Scientist: What surface does the nanobody cover on this BrnT family toxin from Azospirillum?

The target sequence is: MTHRWDPVKAALNLANHGVPFELAEVLFTGPVQEVTDIRRDYGEVRIQAYGRINGRLFQCVYTWRDDGRTRWIISFRKANKREERRYG

The starting binder is: EVQLVESGGGLVQPGGSLTLSCAASGFTGIFNYMAWYRQAPGKKRELVAGIFDDGDTFYMDSVKGRFTISRDNAKNSVYLQMNSLRAEDTAVYYCAAVYTGRDGTVYWGQGTLVTVSS

Backbone model:
């Protein structure tokens, strides 16, 4: 399983959310709850993964590439309070 | 103008220890995220460790248990305590800081060289 991304989007995500995409390597070593993002079903399926790193809940959005061998990371941020209640 | 300045790099023997410091100037808030990255010769820059504004930390597997990141918000500073150093830790270490408020800017330092060699 490989995690990859667009470097320009990773830089924007870090600037906007303060979360490096490299954290995907840590996030997906633990339990995650995944939800399909139906708002974006044209062209590709996007998955919202919720998981904890050191007790803090994060949301990572990705799509599958390379026949399910690669998670292509689209966004990564701390979960908000609503998400903490629902997925925490 | 926000500037990050790293210090504390140097030559150290395997098994040794170093403390890196990074101080921000020109900034009066609290950074949402501060981190250490490193770049070895011929390799891509890689994340080493990060710390959020609430004190939560994380480490890449290669340094977990050997390195400790900490921050002092009053000084706008971040530190990296490096213990049990190995040859593969040789790299230029870069401090990074992010304030996501108004402009979402990532600030980078100029780097400090750490060489682990006999």
């Amino acid at each position: 399983m490989t995690h990859r991304w667009d470097p320009v989007k990773a830089a924007l995500n870090l600037a906007n959310h303060g979360v490096p995409f490299e954290l995907a390597e840590v996030l997906f070593t633990g339990p995650v709850q995944e939800v399909t993002d139906i708002r974006r079903d044209y062209g590709e399926v996007r998955i919202q993964a919720y998981g904890r790193i050191n007790g803090r809940l994060f949301q990572c959005v990705y799509t599958w590439r390379d026949d399910g061998r690669t998670r292509w990371i689209i966004s990564f941020r701390k979960a908000n309070k609503r998400e903490e209640r629902r997925y925490g | 103008e926000v500037q990050l300045v790293e210090s504390g790099g140097g030559l150290v023997q395997p098994g040794g220890s170093l403390t890196l410091s990074c101080a921000a100037s020109g900034f009066t808030g609290i950074f949402n995220y501060m981190a250490w990255y490193r770049q070895a010769p011929g390799k891509k820059r890689e994340l080493v460790a990060g710390i959020f504004d609430d004190g939560d930390t994380f480490y890449m597997d290669s340094v977990k248990g050997r390195f400790t990141i900490s921050r002092d918000n009053a000084k706008n500073s971040v530190y990296l305590q490096m213990n049990s150093l190995r040859a593969e830790d040789t790299a230029v270490y870069y401090c990074a800081a992010v304030y996501t408020g108004r402009d979402g800017t990532v600030y980078w330092g100029q780097g400090t060289l750490v060489t682990v060699s006999s």

Colleague: It covers helices and a loop from target Leu14 to Leu23, plus a patch around target Asn54, Arg56 and Phe58. Numbering runs sequentially along each chain, with no antibody scheme. All structures and binding changes here are computed predictions, not measurements. Each variant is compared with the template, the best design so far.

Scientist: What does Phe58→Leu do in the binder's CDR2?

Colleague: It is predicted to be very damaging. Binder Phe58 rests against target Pro20 and Leu23, and with leucine the complex cannot be modelled reliably. A smaller hydrophobic side chain may cover this patch less well.

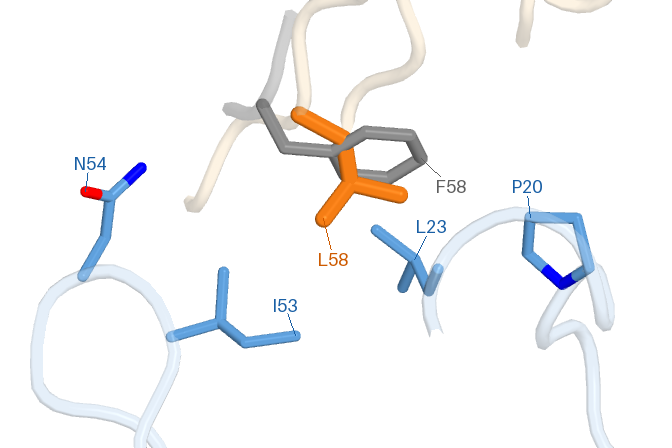
Phe58→Leu is overlaid on the template's pose, with the old side chain gray, the new one orange, and target Pro20, Leu23, Ile53 and Asn54 blue. The close-ups each come from a single predicted structure, whose polar contacts are dashed; only those that persist from model to model count as bonds in the text.

Scientist: And a larger ring, Phe58→Trp?

Colleague: Predicted binding is greatly reduced, with no dependable placement of the binder. Aromatic character alone seems insufficient beside target Pro20 and Leu23, so size and shape probably matter too.

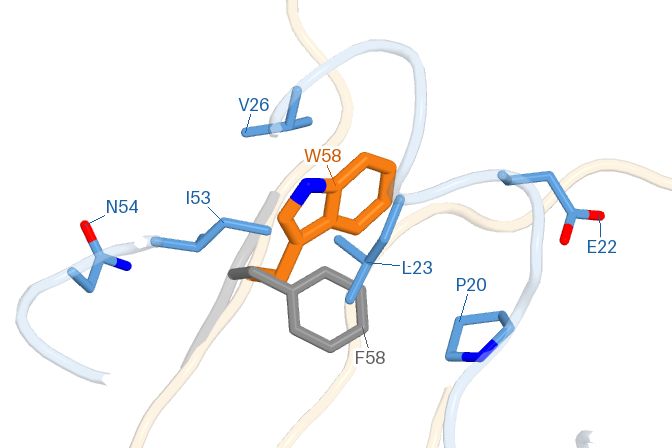
Phe58→Trp is overlaid on the template's pose near target Pro20, Glu22, Leu23 and Val26.

Scientist: What about Asp54→Met with Asp56→Trp, also in CDR2?

Colleague: That variant is a far poorer predicted binder. Both aspartates form salt bridges with target Arg56, which neither neutral replacement can do, and the new arrangement is uncertain. Lost charge or added bulk could be responsible, at either position.

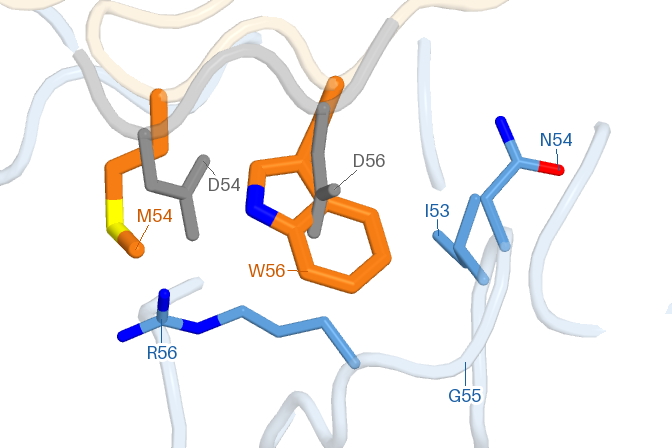
Asp54→Met and Asp56→Trp are shown with target Ile53, Asn54, Gly55 and Arg56.

Scientist: How does binder Phe58→Asp fare?

Colleague: The predicted effect is strongly negative, and no credible complex emerges. Aspartate removes the ring and would put a charge against nonpolar target Pro20 and Leu23, where shedding its water is probably costly.

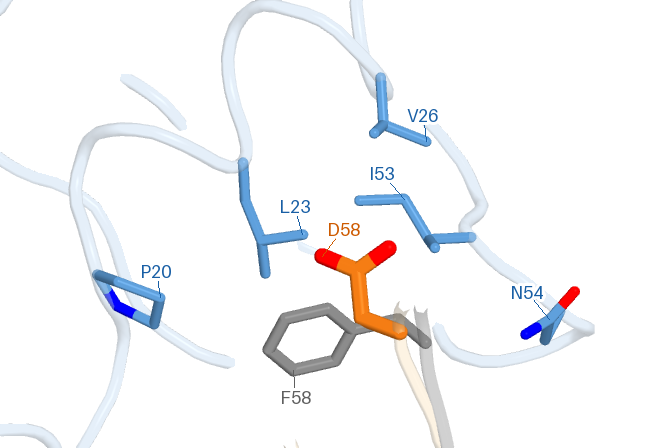
Phe58→Asp is overlaid on the template's pose near target Pro20, Leu23, Val26 and Ile53.

Scientist: What happens with Gly104→Asn in CDR3?

Colleague: Predicted binding is sharply reduced. The glycine only grazes target Ala15 and Asn16, and the variant cannot be placed reliably, so contacts explain little. Glycine may allow a loop shape that other residues adopt less easily.

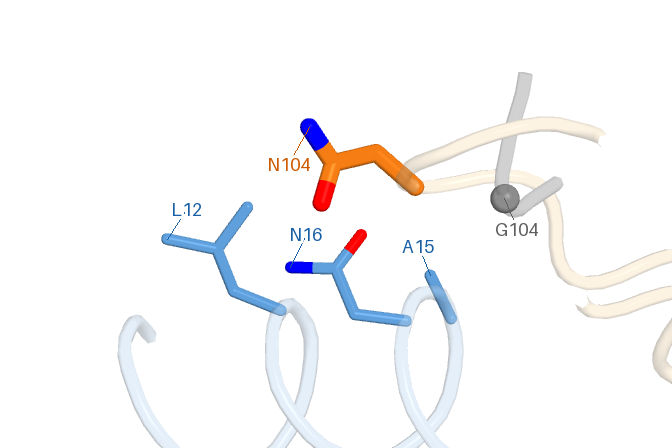
Gly104→Asn is overlaid on the template's pose beside target Leu12, Ala15 and Asn16.

Scientist: And Tyr33→Arg in CDR1, together with Asp56→Tyr?

Colleague: The pair is predicted to be highly damaging. It removes a ring lying on target Leu14, Gly18 and Pro20, along with a salt bridge to target Arg56, and the new contacts are unresolved. Arginine may suit that nonpolar surface badly, but neither change is isolated.

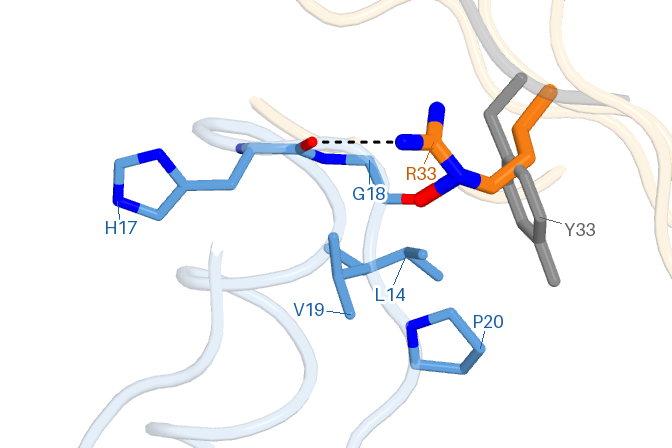
Tyr33→Arg is shown with target Leu14, His17, Gly18, Val19 and Pro20.

Scientist: What does Gly104→Ile give?

Colleague: It gives a much poorer predicted binder, with no trustworthy fit to the target. Isoleucine branches close to the backbone and might strain the loop where glycine skims target Ala15 and Asn16.

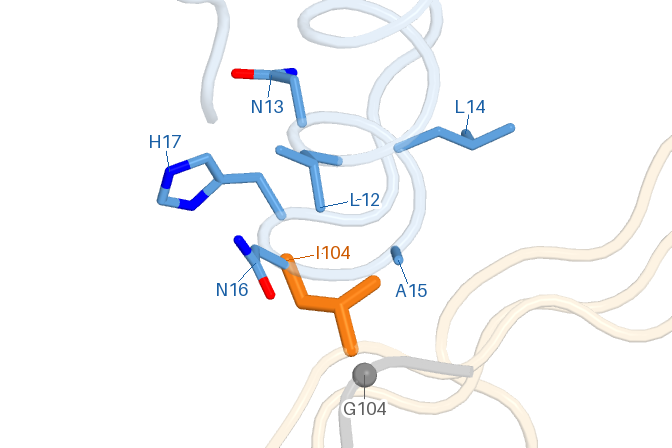
Gly104→Ile is overlaid on the template's pose beside target Leu12 through His17.

Scientist: How about Tyr33→Ser with Tyr99→Phe in CDR3?

Colleague: Predicted binding is heavily reduced, and the binder's position becomes uncertain. Serine is probably too small to replace the ring over target Leu14, Gly18 and Pro20. Binder Tyr99 only brushes target Ala15, though losing its hydroxyl could also contribute.

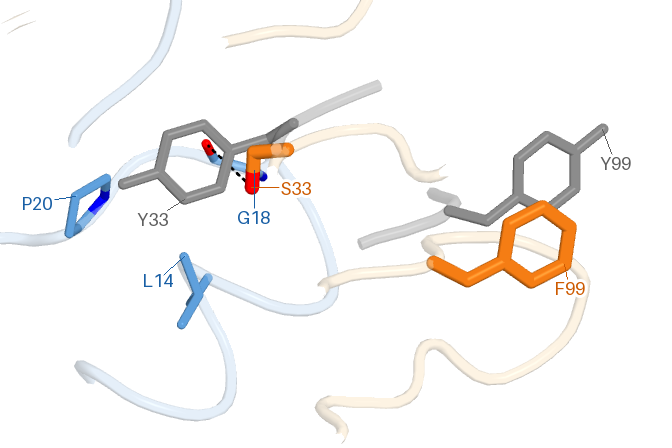
Tyr33→Ser and Tyr99→Phe are shown with target Leu14, Gly18 and Pro20.

Scientist: And Asp54→Lys combined with binder Phe58→Leu?

Colleague: Together they have a large negative predicted effect, without a reliable complex. Lysine would replace a salt bridge to target Arg56 with a like charge. However, the leucine change is very damaging alone, so lysine's share is unknown.

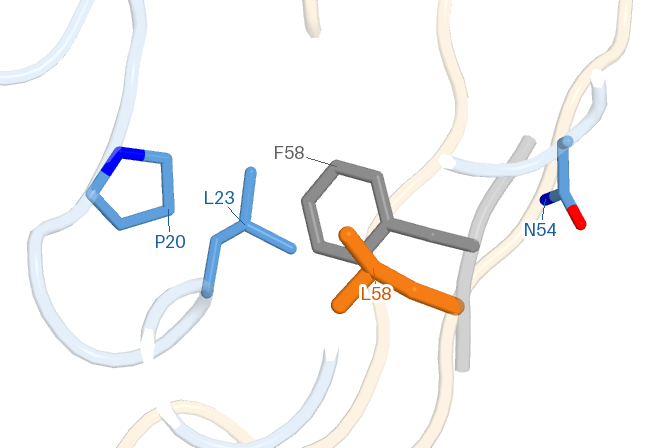
Phe58→Leu is shown with target Pro20, Leu23 and Asn54.

Scientist: What does Asp56→Leu do?

Colleague: It is predicted to be strongly advantageous, and this variant becomes the template. The salt bridge to target Arg56 gives way to packing against target Asn54 and Arg56, while binder Val98 loses contact with target Ala15. Arginine has a hydrocarbon stem that leucine may cover, leaving binder Asp54 to pair with the charge. The earlier tryptophan and tyrosine here are bulkier and come with other changes, so they don't test this idea cleanly.

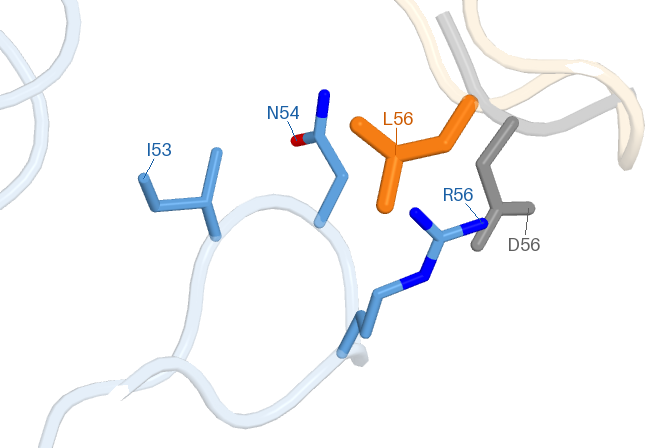
Asp56→Leu is shown with target Ile53, Asn54 and Arg56.

Scientist: On that template, what about Tyr33→Trp?

Colleague: Predicted binding is reduced. Tryptophan still covers target Leu14, Gly18 and Pro20, but CDR2 contacts shift. Binder Phe52 gains target Val19, and binder Leu56 gains target Phe58. Binder Phe58 trades target Pro20 for Glu22, and binder Thr57 loses its backbone hydrogen bond to target Asn54. The larger ring may push the binder into a less favorable seating.

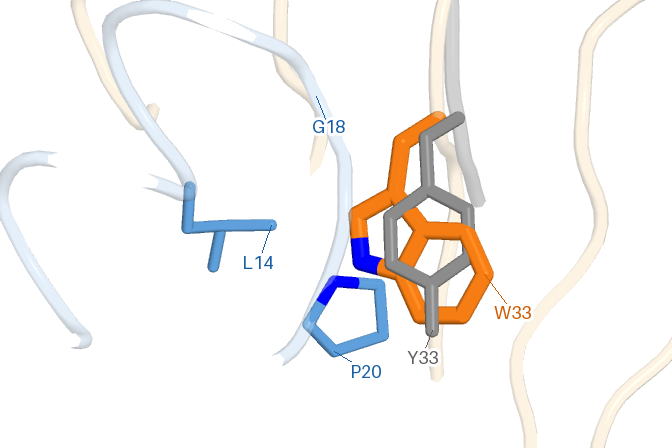
Tyr33→Trp is shown with target Leu14, Gly18 and Pro20.

Scientist: And Phe52→His in CDR2?

Colleague: This is a far poorer predicted binder. The phenylalanine lies against target Arg56 and Phe58, whereas histidine yields no dependable arrangement. Its smaller, more polar ring probably fills the site less well.

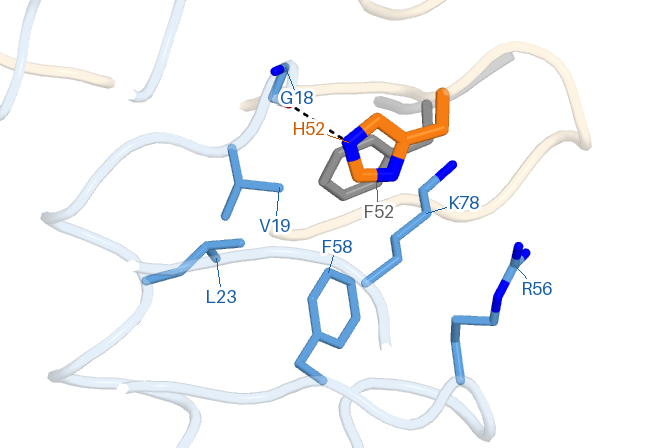
Phe52→His is shown with target Val19, Leu23, Arg56, Phe58 and Lys78.

Scientist: How does Phe52→Asp compare with the template?

Colleague: It is predicted to be very damaging. Yet the aspartate forms salt bridges with target Arg56 and Lys78. Binder Asp54 also gains packing with target Arg56 and a bridge to Lys78, and binder Leu56 reaches target Phe58. These gains don't explain the result; presumably the ion pairs cannot repay the loss of a buried ring.

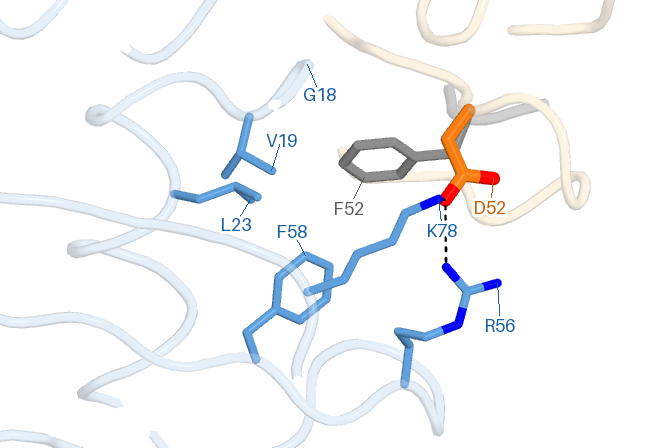
Phe52→Asp is shown with target Val19, Leu23, Arg56, Phe58 and Lys78.

Scientist: What about Gly104→Met?

Colleague: The predicted effect is negative. Glycine hardly meets target Ala15 in this template, and methionine only skims Ala15 and Asn16. Again, a side chain may cost backbone freedom while offering little packing.

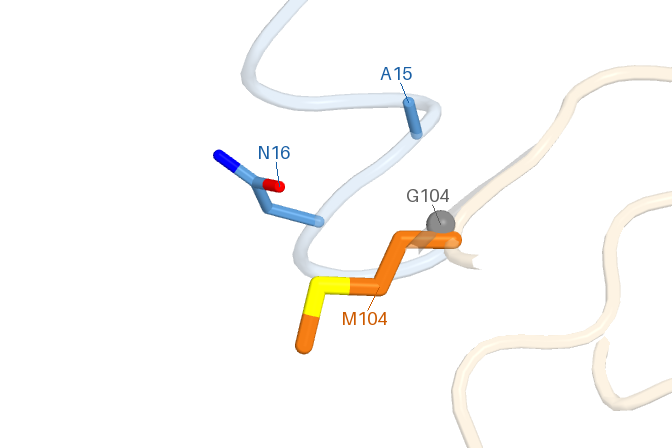
Gly104→Met is shown with target Ala15 and Asn16.

Scientist: And Phe52→Trp?

Colleague: Predicted binding is improved, so Trp52 joins Leu56 in the template. Tryptophan keeps the contacts with target Arg56 and Phe58, reaches target Leu23, and hydrogen bonds to the backbone of target Gly18. Binder Val98 also regains target Ala15. The indole plausibly suits this site by combining a broad nonpolar face with an NH donor.

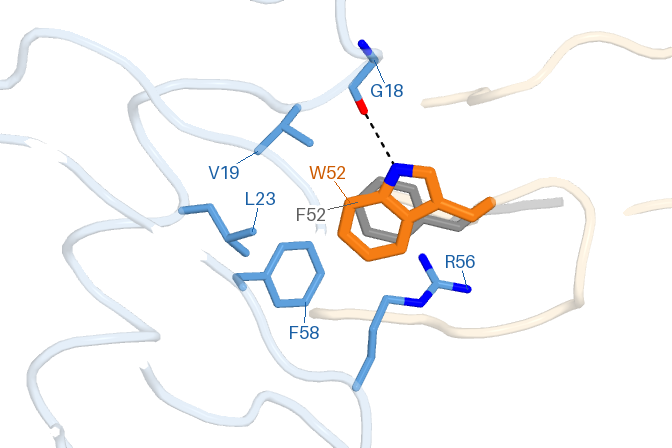
Phe52→Trp is shown with target Gly18, Val19, Leu23, Arg56 and Phe58.

Scientist: What does Thr100→Leu do in CDR3?

Colleague: It is predicted to be tolerated, with binding about unchanged, and the template keeps threonine. Both side chains sit against target Asn16 and His17, suggesting that the hydroxyl is dispensable and extra hydrocarbon adds little.

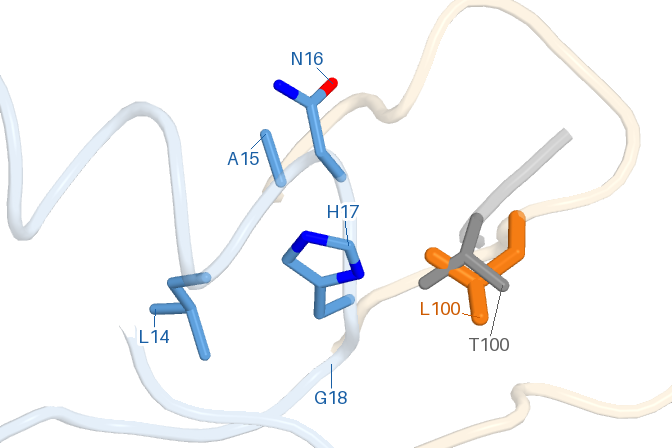
Thr100→Leu is shown with target Leu14 through Gly18.

Scientist: And Tyr99→Arg with Thr105→Tyr, both in CDR3?

Colleague: This variant is a better predicted binder, and both changes enter the template. Each position only brushes target Ala15, before and after. Elsewhere, binder Gly101 gains a hydrogen bond between its backbone and that of target Asn16, while binder Val98 loses target Ala15. The benefit may come from a resettled loop, but neither change can be credited alone.

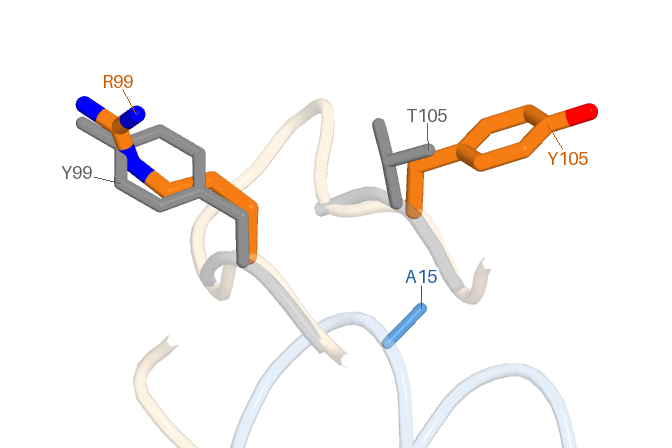
Tyr99→Arg and Thr105→Tyr are shown with target Ala15.

Scientist: Which design ranks highest overall?

Colleague: The one carrying Phe52→Trp, Asp56→Leu, Tyr99→Arg and Thr105→Tyr. Its predicted binding is greatly improved over the start, and its interface is modelled with confidence.

Its sequence is: EVQLVESGGGLVQPGGSLTLSCAASGFTGIFNYMAWYRQAPGKKRELVAGIWDDGLTFYMDSVKGRFTISRDNAKNSVYLQMNSLRAEDTAVYYCAAVRTGRDGYVYWGQGTLVTVSS

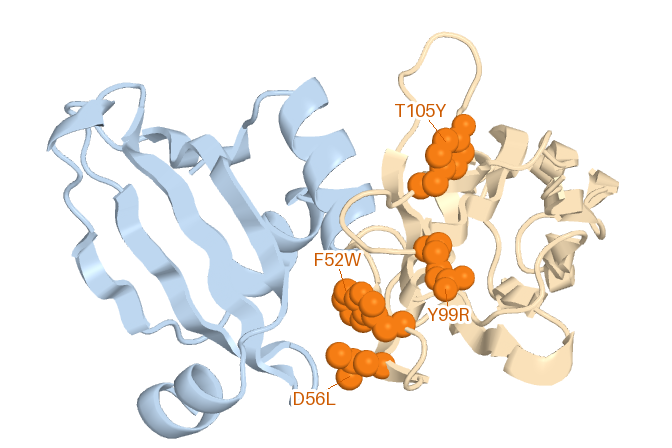
The whole final complex shows the target in pale blue and the binder in pale orange, with side chains that differ from the start as orange spheres.

Scientist: So what does this target want from a binder?

Colleague: The predictions favor aromatic rings of particular sizes: binder Tyr33 over target Leu14, Gly18 and Pro20, and binder Phe58 against target Pro20 and Leu23. At binder position 52 they favor tryptophan, which in the final complex hydrogen bonds to target Gly18 and lies against target Leu23, Phe58 and Lys78.

Around target Arg56, they favor nonpolar binder Leu56 beside the retained Asp54 salt bridge, with the binder's Thr57 backbone holding target Asn54. Framework Leu47 and Met60 cover the area around target Glu22. CDR3 follows target Leu14 to His17, with glycine preferred at binder position 104, threonine or leucine accepted at 100, and Arg99 and Tyr105 favored as a pair.

On the binder, the predictions argue against small or charged replacements at 52 and 58, tryptophan at 33 or 58, and giving up a well-fitted ring to gain salt bridges.